# Reshaping an antibody interface against YqfC

The starting design is an antibody Fv modelled against the strands and adjoining loops of sporulation protein YqfC from Laceyella. All structures and binding effects here are computed rather than measured, so they may be mistaken.

The target sequence, possibly a single domain of the protein: MRKWASDFFDLPADVTQELPRVEMLGSSQCLVENIRDVERFEPQQLTLKLTQGRLSIRGQSLNIKTITPGMILIEGQIHSLSYEE

The starting Fv: VH: DVQLQESGPSLVKPSQTLSLTCSVTGDLGSVDRVSWIRKFPGNRLEYMGYVSRSGETYYNPSLKSRISITRDTSKNQYYLDLNSVTTEDTATYYCANDGLDYWGQGTLVTVSA VL: DIVLTQSPATLSVTPGNSVSLSCRASQSIGNHLHWYQQKSHESPRLLIKAASIRSSGIPSRFSGSGSGTDFTLSINSVETEDFGMYFCQQANNLPRTFGGGTKLEIK

Predicted starting complex, target first:
């Protein structure tokens, strides 16, 4: 499926592999791949630095459950996600 | 990369207002909140408050109504005003970005008669 | 306000040995704890964010662990450039608060 998307849009594989990928398990867990850094980490907001721009995750009782190179699993009450400059 | 630099007087008399400026350069789009932090003699750090890009503020209750943090978006400058200072306000004052990962070099302000 | 208690206040070490610095919070702060180094005449430098995430450019000999109320900064094979003050800082509640610091000095 993910490989299909890059083939469909005629994009190089390395470009699609650098894009952030967000996977939600309901509103309680959020897995984000291909992040560069964690810039803000507070119970009401995480801000993740991306290759281009930022991903802001807002909610309550937000915590980092797991972090590995380029990947972060966030848990808590997730209310919104937004792309920011 | 973001660069922050504090400026202002190094000596302030008791009962006067301490006024400092934080100038921000570099990747300005990445700066939302600018915070003020001070370090007292004896290595105690105190978070004073912030102002955000949208103008929202937070002030440490320990400073009550003595503190005001403002900004001028056209100049990319952020201002700290601390009213009615005493010798207990003698400290090194820092400004820092949102995550407190970029700090200015600090400026020592002495409050003395 | 959340009180962060750092221990020991001073830690003397011979370069090449390993050390651990403690930070305890007066209430649970999840993983919302950050570690800073401050050398003489310098501003604080962020070492570890979110209890265990090394900041960009920080050598791998620095690591952080813990959650809730008990947190540890570990420095494996201390180098001469590591001497200075170390502070923990919490961002779980406003105001953000700092620990009293641990001075790391040469033995």
């Amino acid at each position: 499926m993910r490989k299909w998307a890059s083939d469909f849009f005629d994009l190089p594989a390395d470009v699609t592999q650098e894009l952030p990928r967000v996977e939600m398990l309901g509103s309680s867990q959020c897995l984000v791949e291909n992040i560069r850094d964690v810039e803000r980490f507070e119970p009401q907001q995480l801000t993740l630095k991306l290759t281009q721009g930022r991903l802001s995750i807002r909610g309550q009782s937000l915590n980092i459950k797991t972090i590995t190179p380029g990947m972060i699993l966030i848990e808590g009450q997730i209310h919104s996600l937004s792309y920011e400059e | 990369d973001v660069q922050l630099q504090e400026s202002g007087p190094s000596l302030v008399k008791p009962s006067q207002t301490l006024s400092l400026t934080c100038s921000v350069t570099g990747d300005l789009g990445s700066v939302d909140r600018v915070s003020w932090i001070r370090k007292f003699p004896g290595n105690r750090l105190e978070y004073m408050g912030y102002v955000s890009r949208s103008g929202e503020t937070y002030y440490n209750p320990s400073l009550k109504s003595r503190i005001s943090i403002t900004r001028d978006t056209s100049k990319n400058q952020y201002y700290l005003d601390l009213n009615s200072v005493t010798t207990e306000d003698t400290a090194t004052y820092y400004c820092a970005n949102d995550g407190l990962d970029y700090w200015g070099q600090g400026t020592l302000v002495t409050v003395s008669a | 306000d959340i009180v962060l208690t750092q221990s020991p206040a001073t830690l003397s070490v011979t370069p090449g040995n390993s050390v651990s610095l403690s930070c305890r919070a007066s209430q649970s702060i999840g993983n919302h704890l950050h570690w800073y180094q401050q050398k003489s005449h310098e501003s604080p430098r962020l070492l570890i964010k979110a209890a265990s995430i090394r900041s960009s450019g920080i050598p791998s000999r620095f690591s952080g662990s813990g959650s809730g109320t008990d947190f540890t900064l570990s420095i494996n094979s201390v180098e001469t450039e590591d001497f200075g003050m170390y502070f923990c800082q919490q961002a779980n509640n406003l105001p953000r608060t700092f620990g009293g610091g641990t001075k790391l000095e040469i033995k």

Numbering runs sequentially along each chain. Antibody residues are marked VH or VL, and unmarked residues belong to the target.

VH supplies charge pairs: VH Asp32 and VH Asp98 meet target Arg40, while VH Arg33 meets Glu42. VL covers more varied ground. VL Asn31, VL His32 and VL Ala50 gather around Phe41, VL Ile53 rests against Ile67, and VL Lys49 and VL Arg96 form salt bridges with Asp37 and Glu42, respectively.

Each round applies script-chosen substitutions to the current lead, the best design so far.

## Round 1: VL N31A

VL N31A, in CDR-L1, is expected to enhance affinity and is carried forward. The asparagine touches Phe41 and hydrogen-bonds to the Ile64 backbone. Alanine stays against Phe41 but bonds to Asn63 instead, through its own backbone. Elsewhere, VL Ile53 reaches Val38 and VL Asn92 leaves Pro43, suggesting that the smaller side chain lets VL settle differently.

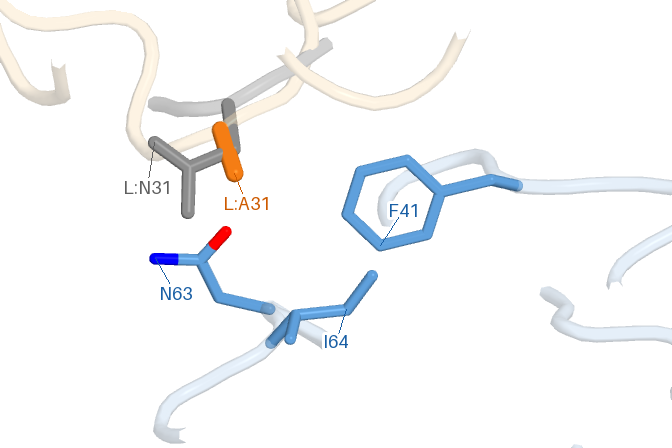
VL N31A beside Phe41, Asn63 and Ile64, with the old side chain gray, the new one orange and target residues blue. Only one of the repeated predictions is pictured each time, with dashes for its possible hydrogen bonds; the text counts only contacts that most of the models share.

## Round 2: VH G99N + VL H32F

With VH G99N in CDR-H3 and VL H32F in CDR-L1, computed binding goes down, and the lead stands. The asparagine reaches Phe41, where glycine has no steady contact. Phenylalanine spreads onto Leu62 and Asn63 but cannot make histidine's hydrogen bond to the Leu62 backbone. VL Arg96 also loses its salt bridge with Glu42. These polar losses may outweigh the added packing, though neither substitution is tested alone.

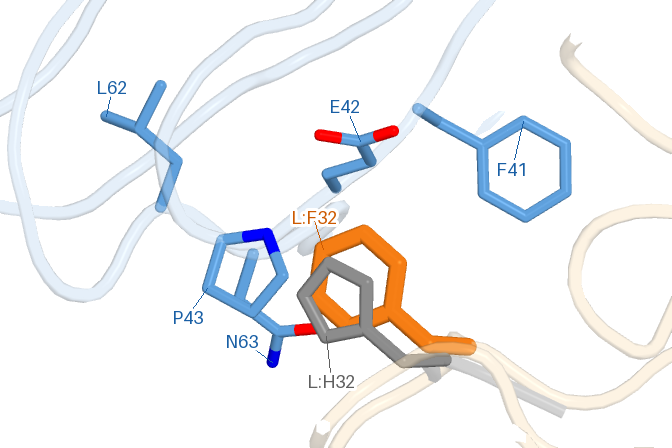
VL H32F with target Phe41, Glu42, Pro43, Leu62 and Asn63.

## Round 3: VH G99N + VL A50L

Pairing VH G99N with VL A50L, in CDR-L2, makes predicted binding much stronger, and both join the lead. This time VH Asn99 hydrogen-bonds to the backbone of Glu39 and Phe41. Where alanine reaches only Phe41, VL Leu50 spans Val38, Phe41 and Ile64. Filling this hydrophobic patch and securing the strand's backbone plausibly act together, more than offsetting a lost salt bridge between VH Asp32 and Arg40.

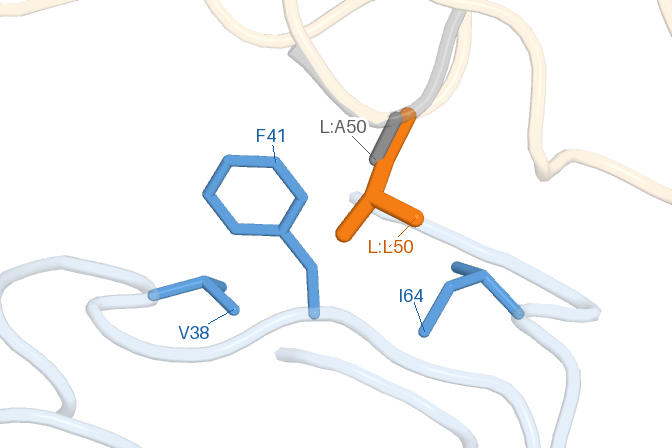
VL A50L with target Val38, Phe41 and Ile64.

## Round 4: VL K49W

The framework substitution VL K49W is expected to reduce affinity sharply, so lysine stays. In the current lead, it pairs with Asp37, hydrogen-bonds to the Val38 backbone and lies against Phe41. The tryptophan variant cannot be placed reliably on the target, leaving its contacts unknown. Lost charge and added bulk are both possible causes.

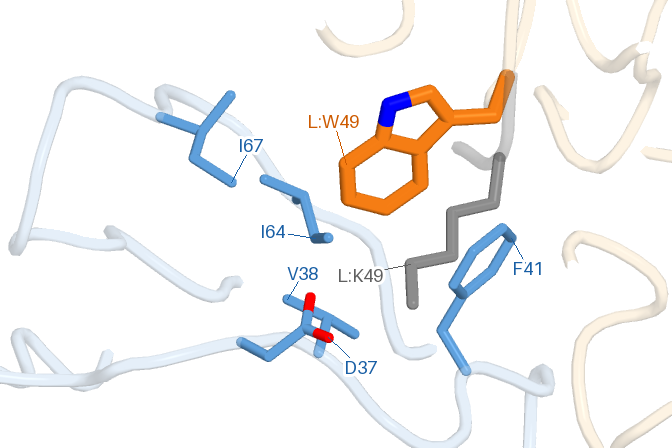
VL K49W with target Asp37, Val38, Phe41, Ile64 and Ile67.

## Round 5: VL I53L + VL A91N

Computed binding goes up with VL I53L in CDR-L2 and VL A91N in CDR-L3, and the pair is kept. Leucine touches Val38 as well as Ile67. Asparagine replaces an alanine that only grazes Pro43 and forms a hydrogen bond to the Phe41 backbone, while VH Asn99 loses its own bond there. The gain could come from either substitution or both.

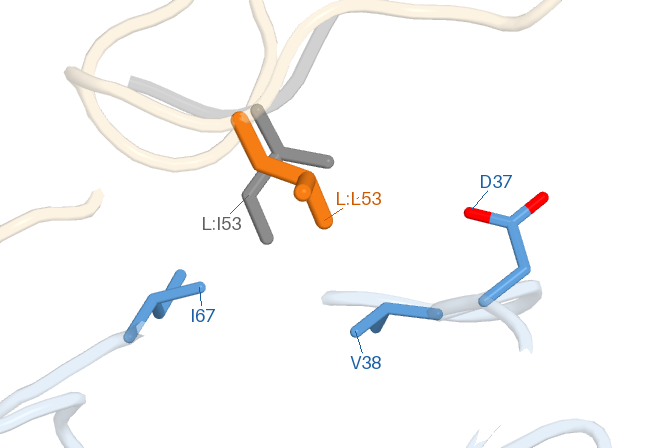
VL I53L with target Asp37, Val38 and Ile67.

## Round 6: VL H32W

Predicted binding is stronger with VL H32W, which becomes the current lead. Histidine at this CDR-L1 position now touches Glu42 and Pro43 and bonds to the Leu62 backbone. Tryptophan preserves all of that while adding packing against Phe41, Leu46, Leu62 and Asn63. Its indole probably suits the site because it combines a broad surface with an NH donor, which phenylalanine lacks.

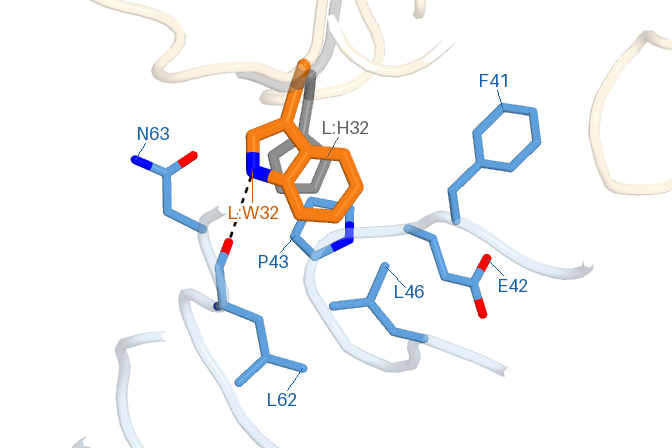
VL H32W with target Phe41, Glu42, Pro43, Leu46, Leu62 and Asn63.

## Round 7: VH D32N + VH N99L

Combining VH D32N in CDR-H1 with VH N99L sends computed binding far down, and neither is kept. VH position 32 gives up only a faint contact with Arg40. In the current lead, VH Asn99 again bonds to the backbone of both Glu39 and Phe41. Leucine lies along Arg40, Phe41 and Glu42, but its side chain cannot hydrogen-bond, which seems the likelier source of the loss.

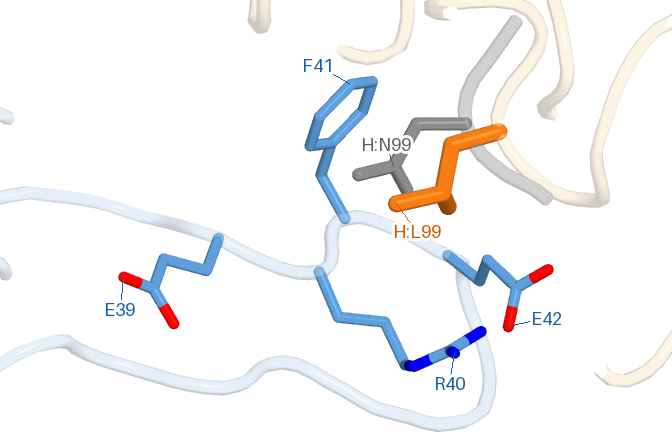
VH N99L with target Glu39, Arg40, Phe41 and Glu42.

## Round 8: VH D98E

VH D98E, in CDR-H3, leaves predicted binding about the same, and the lead is unchanged. The aspartate by now only brushes Arg40, and the longer glutamate only brushes Glu42. Neither acid appears close enough to the target to contribute much.

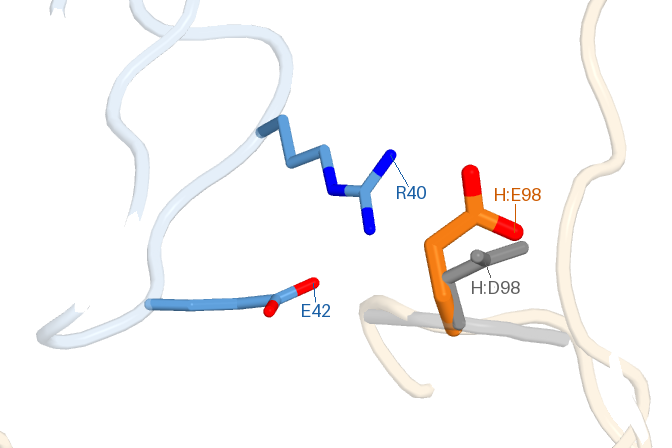
VH D98E with target Arg40 and Glu42.

## Round 9: VL A31N + VL W32H

Restoring the original CDR-L1 with VL A31N + VL W32H is expected to reduce affinity, so the lead holds. Asparagine regains its bond to the Ile64 backbone and keeps the one to Asn63. Histidine still bonds to Leu62, but its packing shrinks to Glu42 and Pro43. The extra hydrogen bond apparently cannot make up for the surface that tryptophan covers.

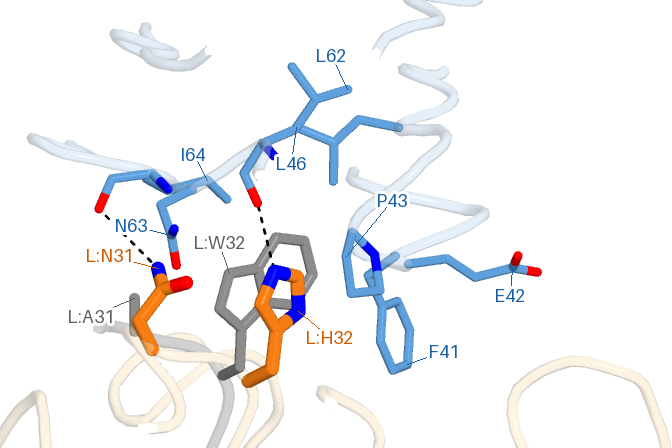
VL A31N + VL W32H with target Phe41, Glu42, Pro43, Leu46, Leu62, Asn63 and Ile64.

## Round 10: VL S52N + VL N91E

Predicted binding is much weaker with VL S52N + VL N91E, and the pair is dropped. At VL position 52, in CDR-L2, both side chains merely skim Ile67. At VL position 91, glutamate loses the bond to the Phe41 backbone and sits loosely near Phe41 and Pro43. Its carboxylate cannot replace an amide donor, and a poorly paired charge at the interface may add to the cost.

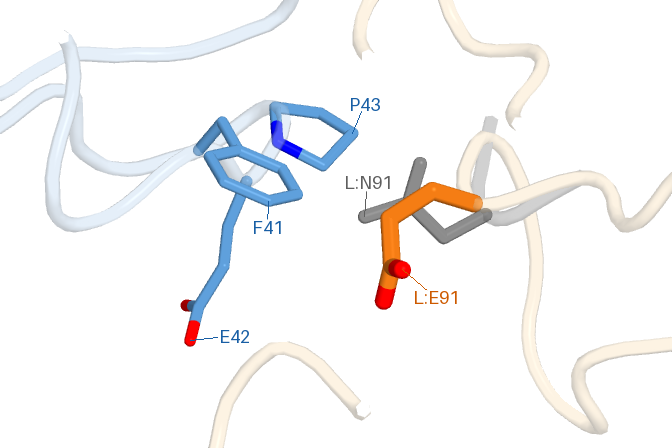
VL N91E with target Phe41, Glu42 and Pro43.

## Round 11: VH N99G + VL L53I

The reversions VH N99G + VL L53I lower computed binding steeply and are set aside. Isoleucine touches Val38 and Ile67, just as leucine does. Glycine, however, loses the bonds to the Glu39 and Phe41 backbone and scarcely reaches the target. That points toward VH position 99 as the main cause, although the paired change cannot prove it.

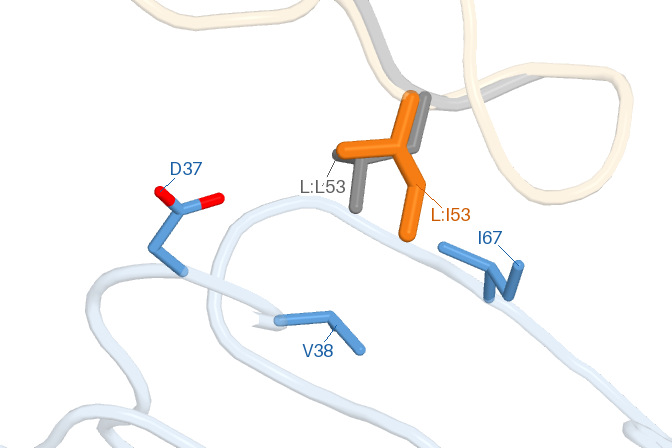
VL L53I with target Asp37, Val38 and Ile67.

## Round 12: VL W32R

VL W32R is expected to reduce affinity greatly, and tryptophan remains. Arginine hydrogen-bonds to the backbone of Phe41, Glu42 and Leu62, but its packing is confined to Glu42 and Pro43. Neighbouring VL Ala31 also loses its bond to Asn63. A flexible, charged side chain seems a poor replacement for a broad ring on this partly hydrophobic surface, even with more hydrogen bonds.

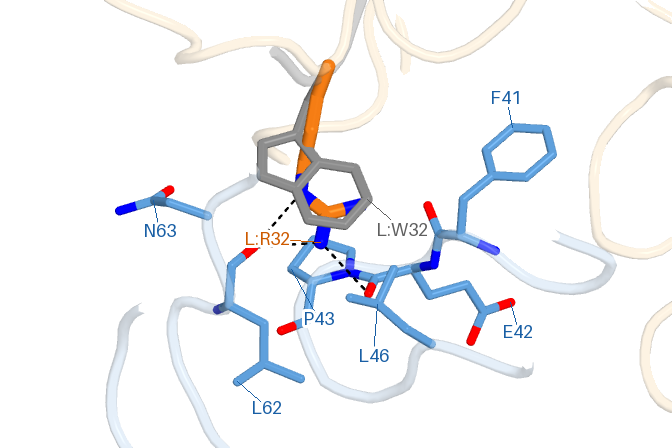
VL W32R with target Phe41, Glu42, Pro43, Leu46, Leu62 and Asn63.

## Round 13: VH D98N + VL L50Y

With VH D98N + VL L50Y, predicted binding is far weaker, leaving the lead in place. VH position 98 remains at the fringe of Arg40. Tyrosine abandons leucine's contacts with Val38 and Phe41, lying against Asn63 and Ile64 and bonding to the latter's backbone. VL Ala31 loses its hold on those same residues, and VL Trp32 leaves Leu46, so the larger ring may be crowding CDR-L1.

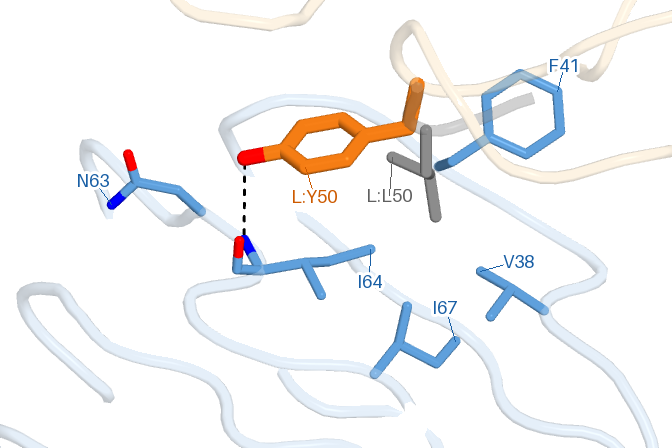
VL L50Y with target Val38, Phe41, Asn63, Ile64 and Ile67.

## Round 14: VH N99Q

Computed binding is essentially unchanged by VH N99Q, and the lead keeps asparagine. Glutamine gives up the Glu39 backbone bond but retains the one to Phe41, bonds to Glu42 and extends its packing to Arg40 and Glu42. Taken with the leucine and glycine variants, this suggests that the amide matters more than the exact length.

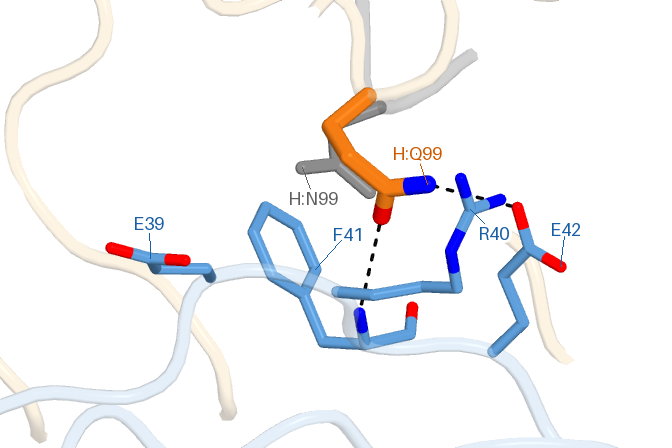
VH N99Q with target Glu39, Arg40, Phe41 and Glu42.

## Round 15: VL G30F + VL L53P

VL G30F + VL L53P gives weaker predicted binding and is not adopted. Phenylalanine, in CDR-L1, makes fuller contact with Asn63 than glycine does, while proline keeps Ile67 but loses Val38. VL Ala31 parts from Asn63 and Ile64, and VL Trp32 from Asn63. Removing a glycine and adding a proline both restrict the backbone, so either could disturb the fit of these loops.

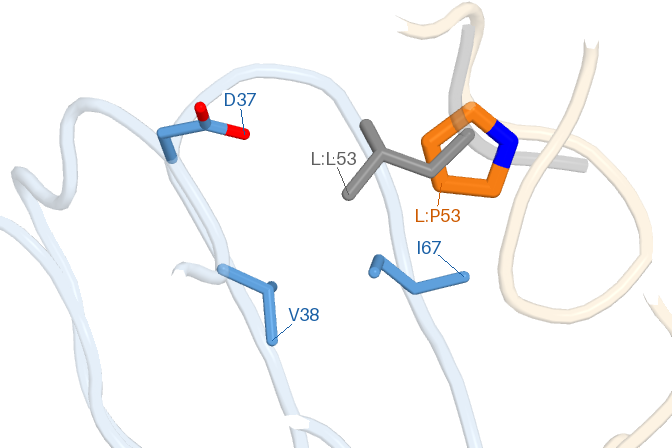
VL L53P with target Asp37, Val38 and Ile67.

## Round 16: VH D32G + VL K49S

Computed binding goes down sharply with VH D32G + VL K49S, and the lead stands. Glycine removes only a marginal contact with Arg40. Serine still touches Phe41 but loses lysine's salt bridge with Asp37 and its bond to the Val38 backbone. VH Asp98 also comes near the similarly charged Glu42. As in round 4, losing the lysine is a likely cause.

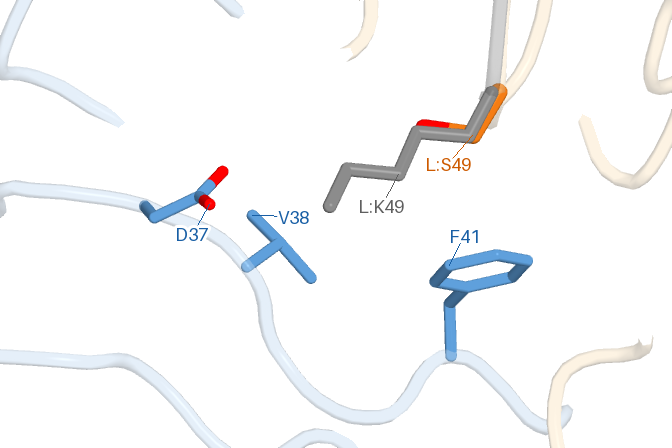
VL K49S with target Asp37, Val38 and Phe41.

## What this target wants from a binder

The best design is the lead from round 6, with predicted binding far stronger than at the start and a confidently modelled interface. It carries VH G99N together with VL N31A + H32W + A50L + I53L + A91N.

Its sequence: VH: DVQLQESGPSLVKPSQTLSLTCSVTGDLGSVDRVSWIRKFPGNRLEYMGYVSRSGETYYNPSLKSRISITRDTSKNQYYLDLNSVTTEDTATYYCANDNLDYWGQGTLVTVSA VL: DIVLTQSPATLSVTPGNSVSLSCRASQSIGAWLHWYQQKSHESPRLLIKLASLRSSGIPSRFSGSGSGTDFTLSINSVETEDFGMYFCQQNNNLPRTFGGGTKLEIK

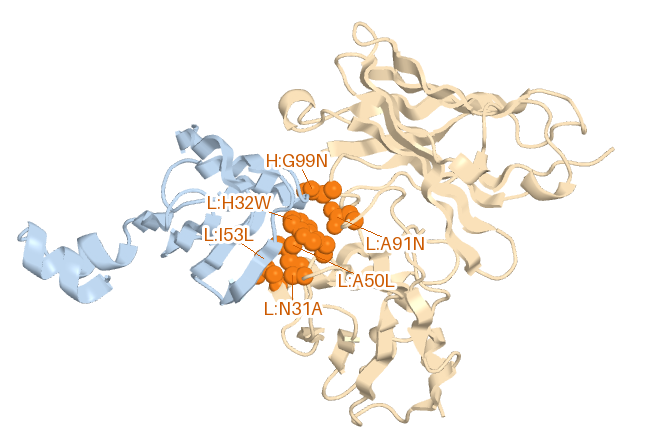
The whole final complex, with the target pale blue, the binder pale orange and side chains that differ from the start as orange spheres.

The predictions favor well-fitted hydrophobic side chains around target Phe41. Tryptophan at VL 32 covers the surface toward Leu46 and Asn63 while bonding to the Leu62 backbone, and small alanine suits VL 31 beside it. Leucines at VL 50 and VL 53 cover Val38, Ile64 and Ile67, though neither is tested alone.

They also favor specific polar anchors: lysine at VL 49 for Asp37 and the Val38 backbone, and amides facing the backbone around Phe41. Asparagine or glutamine serves at VH 99, and paired substitutions support asparagine at VL 91. VH 32, VH 98 and VL 52 appear peripheral in the final pose.

The models argue against replacing VL Lys49 or putting arginine at VL 32. Less directly, they disfavor glycine or leucine at VH 99, tyrosine at VL 50, glutamate at VL 91, and phenylalanine at VL 30 combined with proline at VL 53. On this surface, predicted affinity tends to rise when packing and backbone hydrogen bonds come together, and to fall when one is traded for the other.